Target, a DUF2442 domain-containing protein from unclassified Spirochaetota (possibly one domain of it): MLKIKDIKWVNGYKIKVLFDGNNEKICDLSDFLEKGDFVELKDISLFKQFRNTGLSIEWPNELDLSSDTLFYIGN

Starting binder, an antibody Fv: VH: EVQLQQSGPELVKPGASVKMSCKASGYTFTDYSMNWVKQSHGKSLEWIGRIVPKLDKAFYNQKFKGKATLTVDKSSRTAHMELRSLTSADSALYFCVRRFRSSTSGFRYWGQGTTVTVSS VL: DILLTQSPAILSVSPGERVSFSCRASQSVVIDLHWYQQRTNGSPRLVIKYASTLESGIPSRFSGSGSGTDFTLSINSVESEDIADYYCQQSLISPYTFGGGTKLEIK

Backbone model:
Amino acid sequence: MLKIKDIKWVNGYKIKVLFDGNNEKICDLSDFLEKGDFVELKDISLFKQFRNTGLSIEWPNELDLSSDTLFYIGN
Amino acid sequence: EVQLQQSGPELVKPGASVKMSCKASGYTFTDYSMNWVKQSHGKSLEWIGRIVPKLDKAFYNQKFKGKATLTVDKSSRTAHMELRSLTSADSALYFCVRRFRSSTSGFRYWGQGTTVTVSS
Amino acid sequence: DILLTQSPAILSVSPGERVSFSCRASQSVVIDLHWYQQRTNGSPRLVIKYASTLESGIPSRFSGSGSGTDFTLSINSVESEDIADYYCQQSLISPYTFGGGTKLEIK
């Protein structure tokens, strides 16, 4: 799995993900926020409370997306 | 070593409720959600939901809303699941499970299971 | 809900043969697909995580492949201890769902 160096909020439901090797992608998570428990993250204050686990992004409600998923989305 | 020790088997009457426990050890209890999985006779596996100890908040498979209630007791490092209004369809093996957050979202740690038998 | 369809329902093979288990998702789960082994009277045991990553402590004869909607678990030389039910499970979108399972038998 790809390592994640940094994750920064951009605006709305977009994040900027810096992968190992200085590869950087913008991920629009809007589509995920219509699905399953991800709908909870439509609350933008909760959405912005994400953490970088090194191999995933994780929110306080313990939803997560893997680094490989973020890389796929950022394409 | 992470361990999940579940309470013993339950024989209950239709219409009753049952509450089972899952005692966790070997990790910081509040750092991970506890998930519950039903295994019906004939091998079918269904995710019931999860509870996040830090938030004291549960997330349910819609199928199990109104049937299952998930709670935690942080001081005893124990998760509980209560099933209400029991019918024969609730007879199953119930697991508490925890995923390994750092490198997987699969369920690495499984309790031994609690058998619920609903009989008249 | 994301439906996972496993086939075949039963695999019957001789010791030492290669065997493959199929899991198909009704929509893409990217790589968020995991494989479990469950022996008679046992709890499920994670064998492959994220489609292809071998879980610690699992023999190297187990491997996983696929992404998106089509996934395969393989055992390159089946041993008697591999007799079990095998399940796939997706973790991308709740409710998290399991396949119906494939039973591995040794003839």

The site combines an acidic stretch of strand (E62, D64), acidic helix residues (D37, E40, D68) and aromatic surface (F32, F38, Y72). Binder residues are marked heavy or light, and unmarked residues are the target's. Numbering runs sequentially along each chain, not by an antibody scheme. Every structure and binding outcome here is computed, and none is measured.

At the start, heavy R50, K57 and R99 form salt bridges with D37, E40 and D64, respectively. Heavy S33 hydrogen-bonds to E62, and light S94 to D37. Light L92 and light I93 cover F32, while light V30 rests against Y72. This design is the first incumbent, the best so far, and each new design is built from the incumbent of the moment.

The predicted binding call for heavy L55→N with light V30→F and S94→Q is a large loss. No reliable pose emerges, so only the old contacts can be read: heavy L55 grazing P60 and N61, light V30 against Y72, and light S94 bonded to both side chain and backbone of D37. The larger light-chain residues may not fit, but the three substitutions cannot be separated.

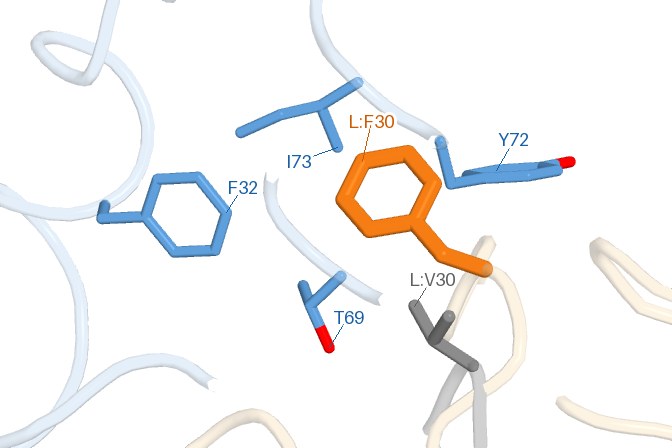
Light V30→F beside F32, T69, Y72 and I73, with the old side chain gray, the new one orange and target residues blue. Throughout, dashed lines are the polar contacts of just the one model drawn; only those that persist from model to model count as bonds in the text.

The binder with heavy S102→G and S103→A is a stronger predicted hit than the incumbent. Neither serine has a steady contact. Heavy A103 now makes a backbone-to-backbone hydrogen bond with E62, packs against L63 and bonds through its backbone to D64, while heavy G102 brushes E58, E62 and D64. Light V30 also picks up T69. Glycine's flexibility may let CDR-H3 settle along the strand, though neither substitution is tested alone. Both are carried forward.

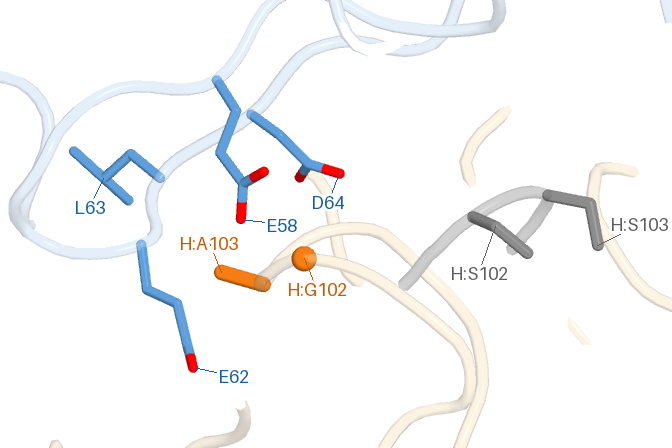
Heavy S102→G and S103→A near E58, E62, L63 and D64, with the old binder laid onto the new pose.

With heavy R101→S and A103→S plus light I31→K included, the binder is expected to track the incumbent closely. Heavy 101 gives up faint contact with M1 and target L55, heavy 103 loses its hold on E62–D64, and light 31 loosens from D68. In apparent compensation, heavy R99 gains a salt bridge to D64 and light Y50 hydrogen-bonds to S66 and D68. The incumbent stays.

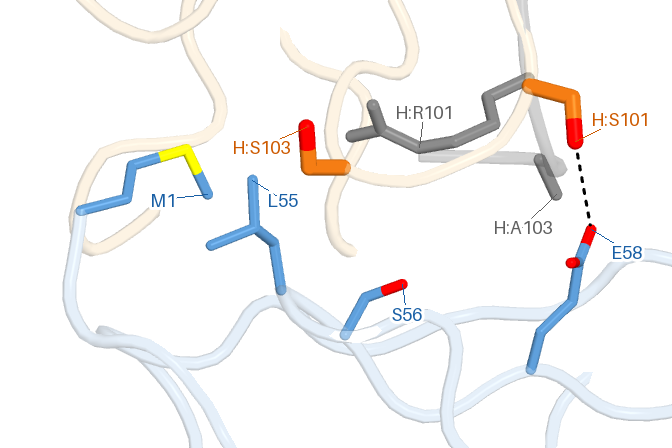
Heavy A103→S and R101→S near target M1, L55, S56 and E58, with the old binder laid onto the new pose.

The computed call for heavy A103→S with light I31→K and D32→V is essentially no change. This time heavy S103 keeps the strand contacts and adds hydrogen bonds to D64. However, light K31 leaves D68, light V32 cannot make the aspartate's hydrogen bond to T69, and light V30 slips off T69. Gains and losses may cancel, and nothing is kept.

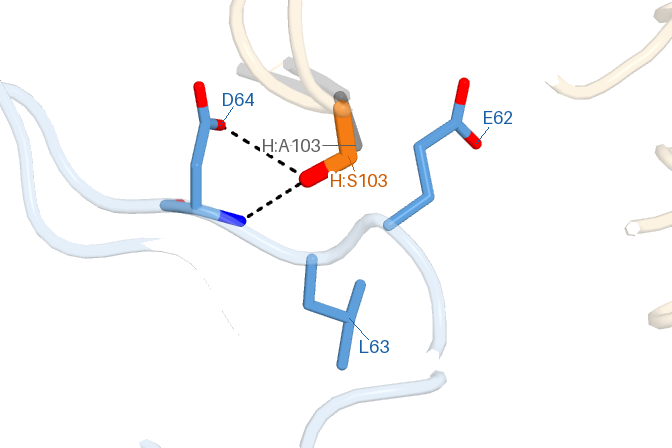
Heavy A103→S beside E62, L63 and D64.

Heavy L55→I with F59→G gives a weaker modelled hit than the incumbent. In CDR-H2, the leucine lies against N61 and the phenylalanine across D37 and E40, whereas neither replacement holds a contact. Heavy S33 also loses its bonds to E62. Stripping this surface probably loosens the neighbouring polar contacts, and new packing elsewhere does not make up for it. Both are dropped.

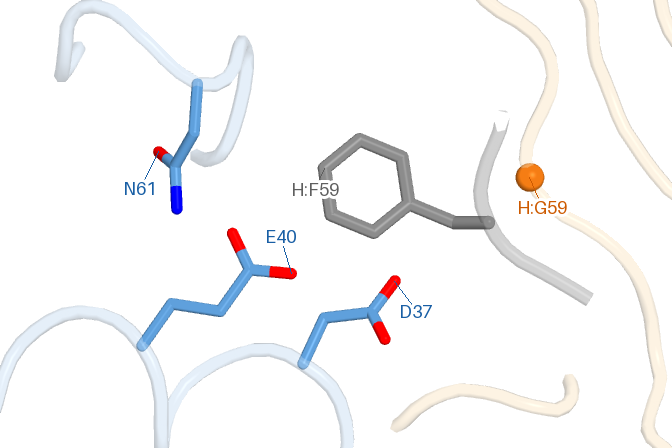
Heavy F59→G beside D37, E40 and N61.

As long as light I31→L and L92→F are included, the binder is predicted to underperform the incumbent. Light 31 still packs against D68, and the new ring at light 92 keeps F32 while reaching T69. The contacts do not explain the loss, and the pair is discarded.

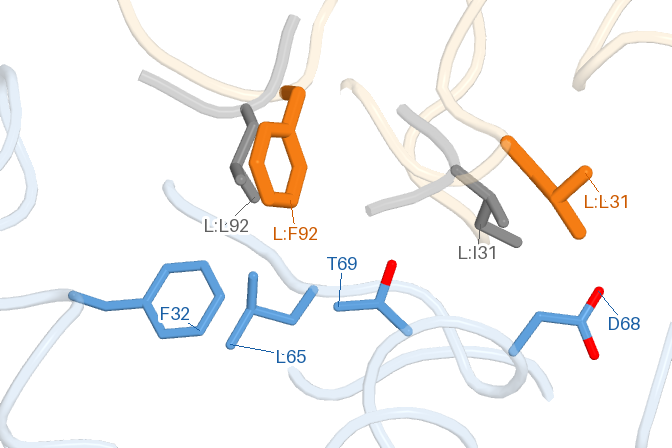
Light L92→F and I31→L among F32, L65, D68 and T69.

For heavy R101→Y and G102→S with light D32→E, the predicted call is a loss. The longer glutamate keeps a hydrogen bond to T69 and adds bonds to S66. Heavy Y101 finds no steady partner, and heavy S102 only skims S56 and D64. Giving up glycine could hinder CDR-H3, but the cause is unresolved. The incumbent stands despite the extra hydrogen bonds.

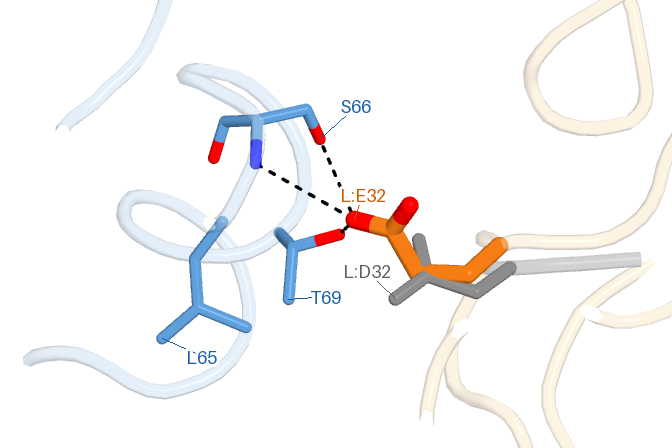
Light D32→E beside L65, S66 and T69.

The binder with light L92→T alone is a far weaker predicted hit. Leucine in this CDR-L3 position packs against the F32 ring, while the shorter, more polar threonine scarcely reaches F32 or F38. Lost hydrophobic packing is the likely cost, and leucine stays.

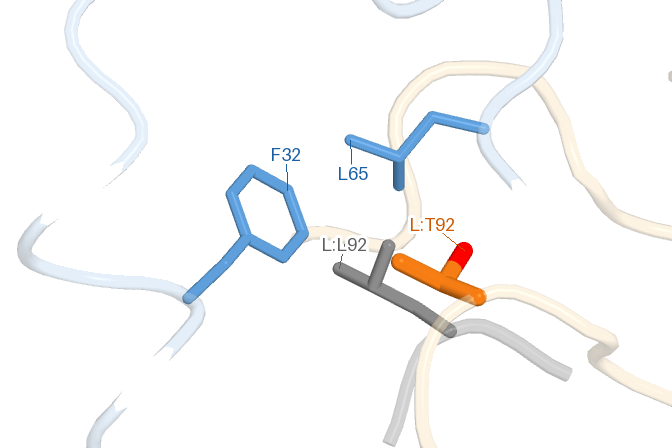
Light L92→T beside F32 and L65.

With light D32→V as its only substitution, the binder is expected to fall behind the incumbent. The hydrogen bond to T69 becomes a glancing contact, although heavy R101 gains packing with target L55 and light I31 with Y72. A wholly nonpolar side chain probably suits the nearby hydroxyls of S66 and T69 poorly. It is not kept.

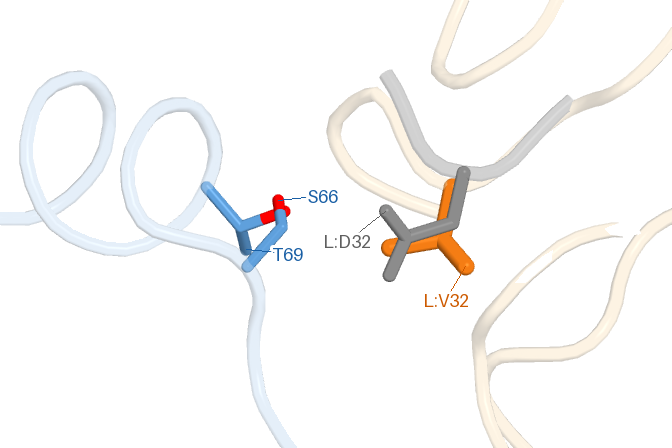
Light D32→V beside S66 and T69.

The modelled call for light V30→S with Y50→F is a large loss. Serine retains little of valine's packing against T69 and Y72, while light F50 still meets M1. Elsewhere, heavy R99 gains the D64 salt bridge, but heavy A103 loses its bond to D64 and heavy R101 approaches the like-charged R51. Uncovering Y72 is a plausible cause, though the missing tyrosine hydroxyl may also matter. Neither is kept.

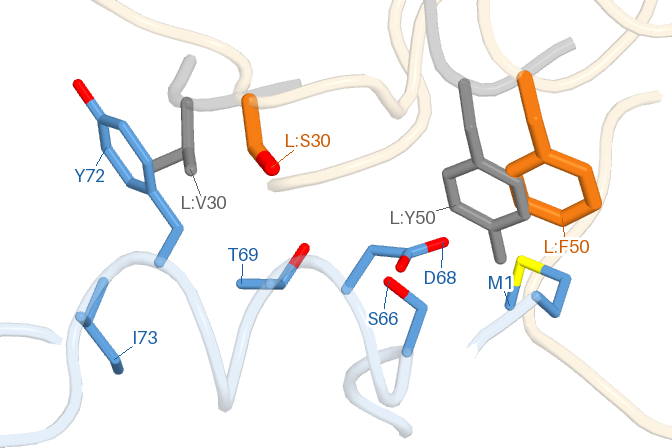
Light V30→S and Y50→F among M1, S66, D68, T69, Y72 and I73.

Heavy R50→K and R101→L with light I93→V make a far weaker computed hit. Heavy R50 bridges D37 and E62 and bonds to the N61 backbone, whereas lysine keeps only E62. Light V93 no longer reaches F32, and heavy 101 remains marginal. The pose shifts, detaching heavy S33 from E62 and heavy L55 from N61. Arginine's broad, multi-donor head and isoleucine's extra carbon may both help seat the binder. The incumbent stays.

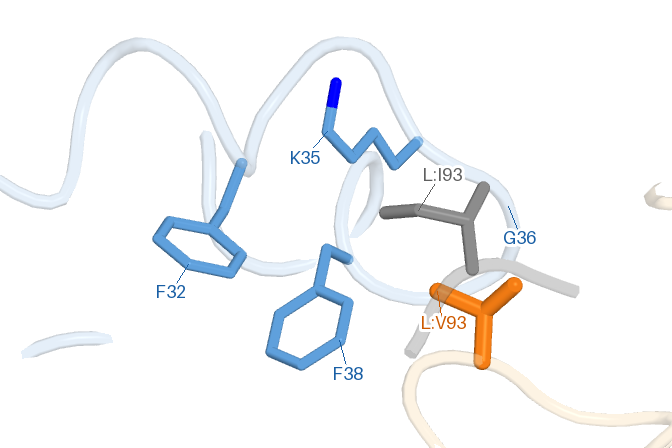
Light I93→V beside F32, K35, G36 and F38.

Carrying heavy K57→R and F59→I plus light L92→Y, the binder is predicted to underperform by a wide margin. Heavy R57 preserves the E40 salt bridge, and light Y92 still meets F32. Heavy I59 keeps D37 but loses E40. That small difference hardly accounts for so large a drop, and all three are set aside.

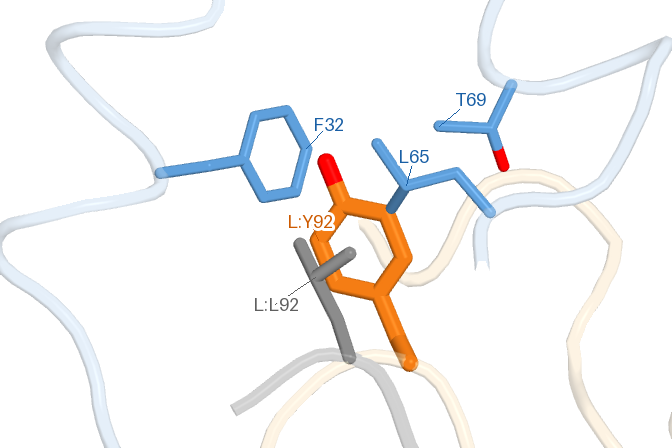
Light L92→Y beside F32, L65 and T69.

The predicted call for light L92→H alone is a large loss. Histidine contacts T69 as well as F32, and heavy R99 gains the D64 salt bridge. Read alongside threonine, this suggests that touching F32 is not enough, and that the position needs leucine's nonpolar character or its shape. Leucine is retained.

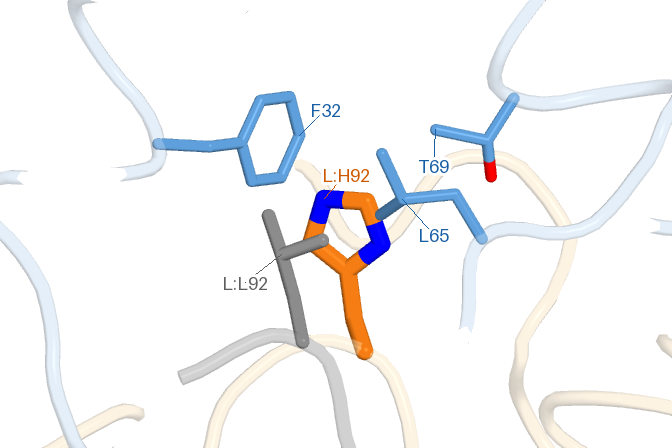
Light L92→H beside F32, L65 and T69.

The binder with heavy R50→Q and light I31→Y and I93→W is a far weaker predicted hit. It has no dependable pose, so its contacts are unknown. Glutamine removes the charge facing D37 and E62, and bulky rings replace the isoleucines at D68 and at F32, K35 and F38. Either lost attraction or crowding could be responsible, and none is kept.

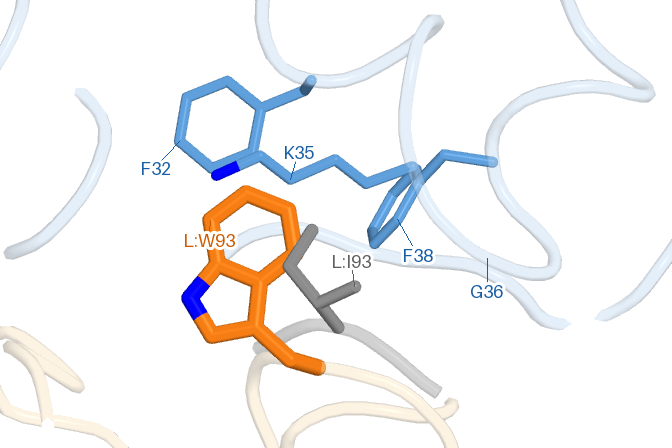
Light I93→W beside F32, K35, G36 and F38.

With heavy Y32→F and light I31→P included, the binder is expected to trail the incumbent. Heavy 32 still grazes E62, and proline still packs against D68. At D64, a bond from heavy A103 is exchanged for the heavy R99 salt bridge. Proline may constrain CDR-L1, but the contacts offer no clear explanation. The pair is dropped.

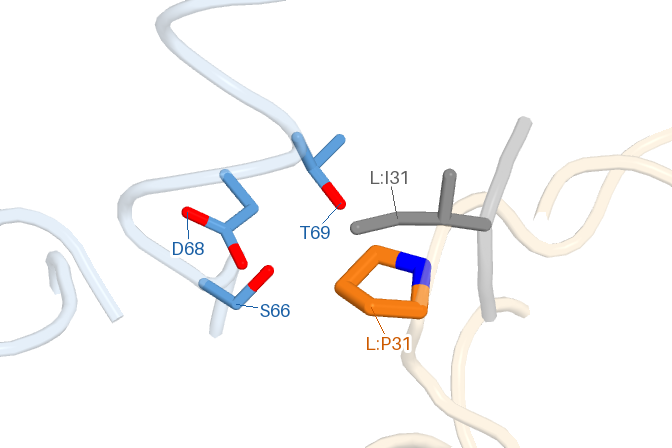
Light I31→P beside S66, D68 and T69.

The computed call for light I31→K alone is a gain. Lysine touches D68 less than isoleucine does, so the benefit may come from positive charge near an acidic surface, or from adjustments elsewhere. Heavy R99 bridges to D64, heavy A103 meets S66, and heavy T104 moves from D64 to M1, while light I93 loses F38. In the two earlier designs containing this lysine, its companion substitutions apparently offset it. This design becomes the incumbent.

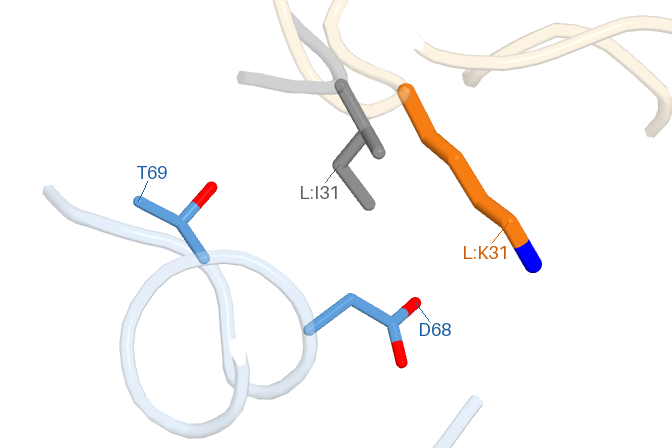
Light I31→K beside D68 and T69.

Heavy Y32→H and T104→S with light D32→T give a stronger predicted hit than the incumbent. Heavy 104 leaves M1 to pack against D64 and hydrogen-bond to it through both backbone and side chain. Heavy A103 regains E62 and L63 in place of S66, and light K31 settles against D68 as light V30 leaves it. The heavy R99 salt bridge is lost. Heavy 32 and light 32 remain glancing contacts, so a better fit of CDR-H3 along the strand is a plausible reason, although no substitution is isolated. All three are carried forward.

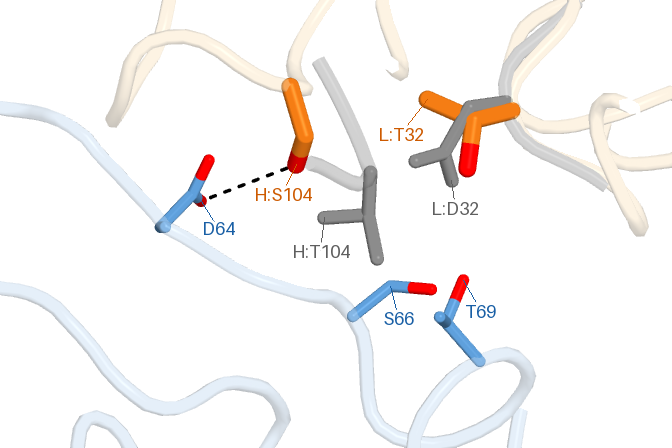
Heavy T104→S and light D32→T near D64, S66 and T69, with the old binder laid onto the new pose.

The best design overall carries heavy Y32→H, S102→G, S103→A and T104→S with light I31→K and D32→T. It is predicted to bind far better than the start, with a confidently modelled interface.

Final sequence: VH: EVQLQQSGPELVKPGASVKMSCKASGYTFTDHSMNWVKQSHGKSLEWIGRIVPKLDKAFYNQKFKGKATLTVDKSSRTAHMELRSLTSADSALYFCVRRFRGASSGFRYWGQGTTVTVSS VL: DILLTQSPAILSVSPGERVSFSCRASQSVVKTLHWYQQRTNGSPRLVIKYASTLESGIPSRFSGSGSGTDFTLSINSVESEDIADYYCQQSLISPYTFGGGTKLEIK

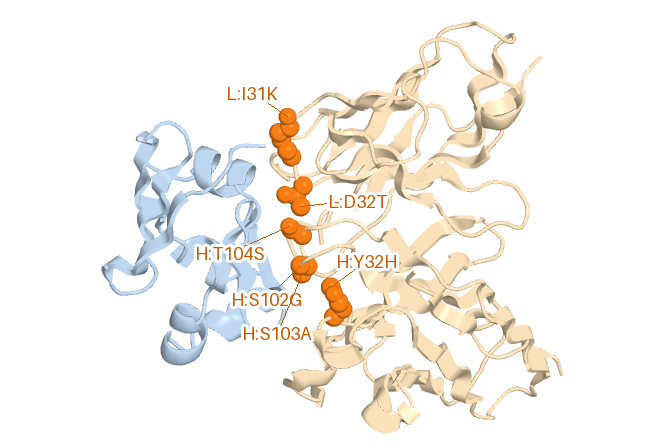
The whole final complex, with the target pale blue, the binder pale orange and side chains that differ from the start as orange spheres.

Against this target, the predictions favor small residues at heavy 102–104, which appear to let the CDR-H3 backbone bond along E62–D64. They favor positive side chains facing the acids: arginine at heavy 50 for D37, lysine at heavy 57 for E40 and lysine at light 31 near D68. Serines at heavy 33 and light 94 supply hydrogen bonds to E62 and D37, and light 32 seems best kept small and polar. The aromatic surface calls for medium aliphatic residues, most clearly leucine at light 92 against F32. Light I93 and V30, and the packing from heavy L55 and F59, also look worth keeping, though that evidence comes from combined substitutions.

The predictions disfavor polar replacements at light 92 and valine at light 32. Less certainly, they disfavor large rings at light 30, 92 and 93, shrinking the packing residues, and replacing heavy R50. Added contacts alone are no assurance of better predicted binding.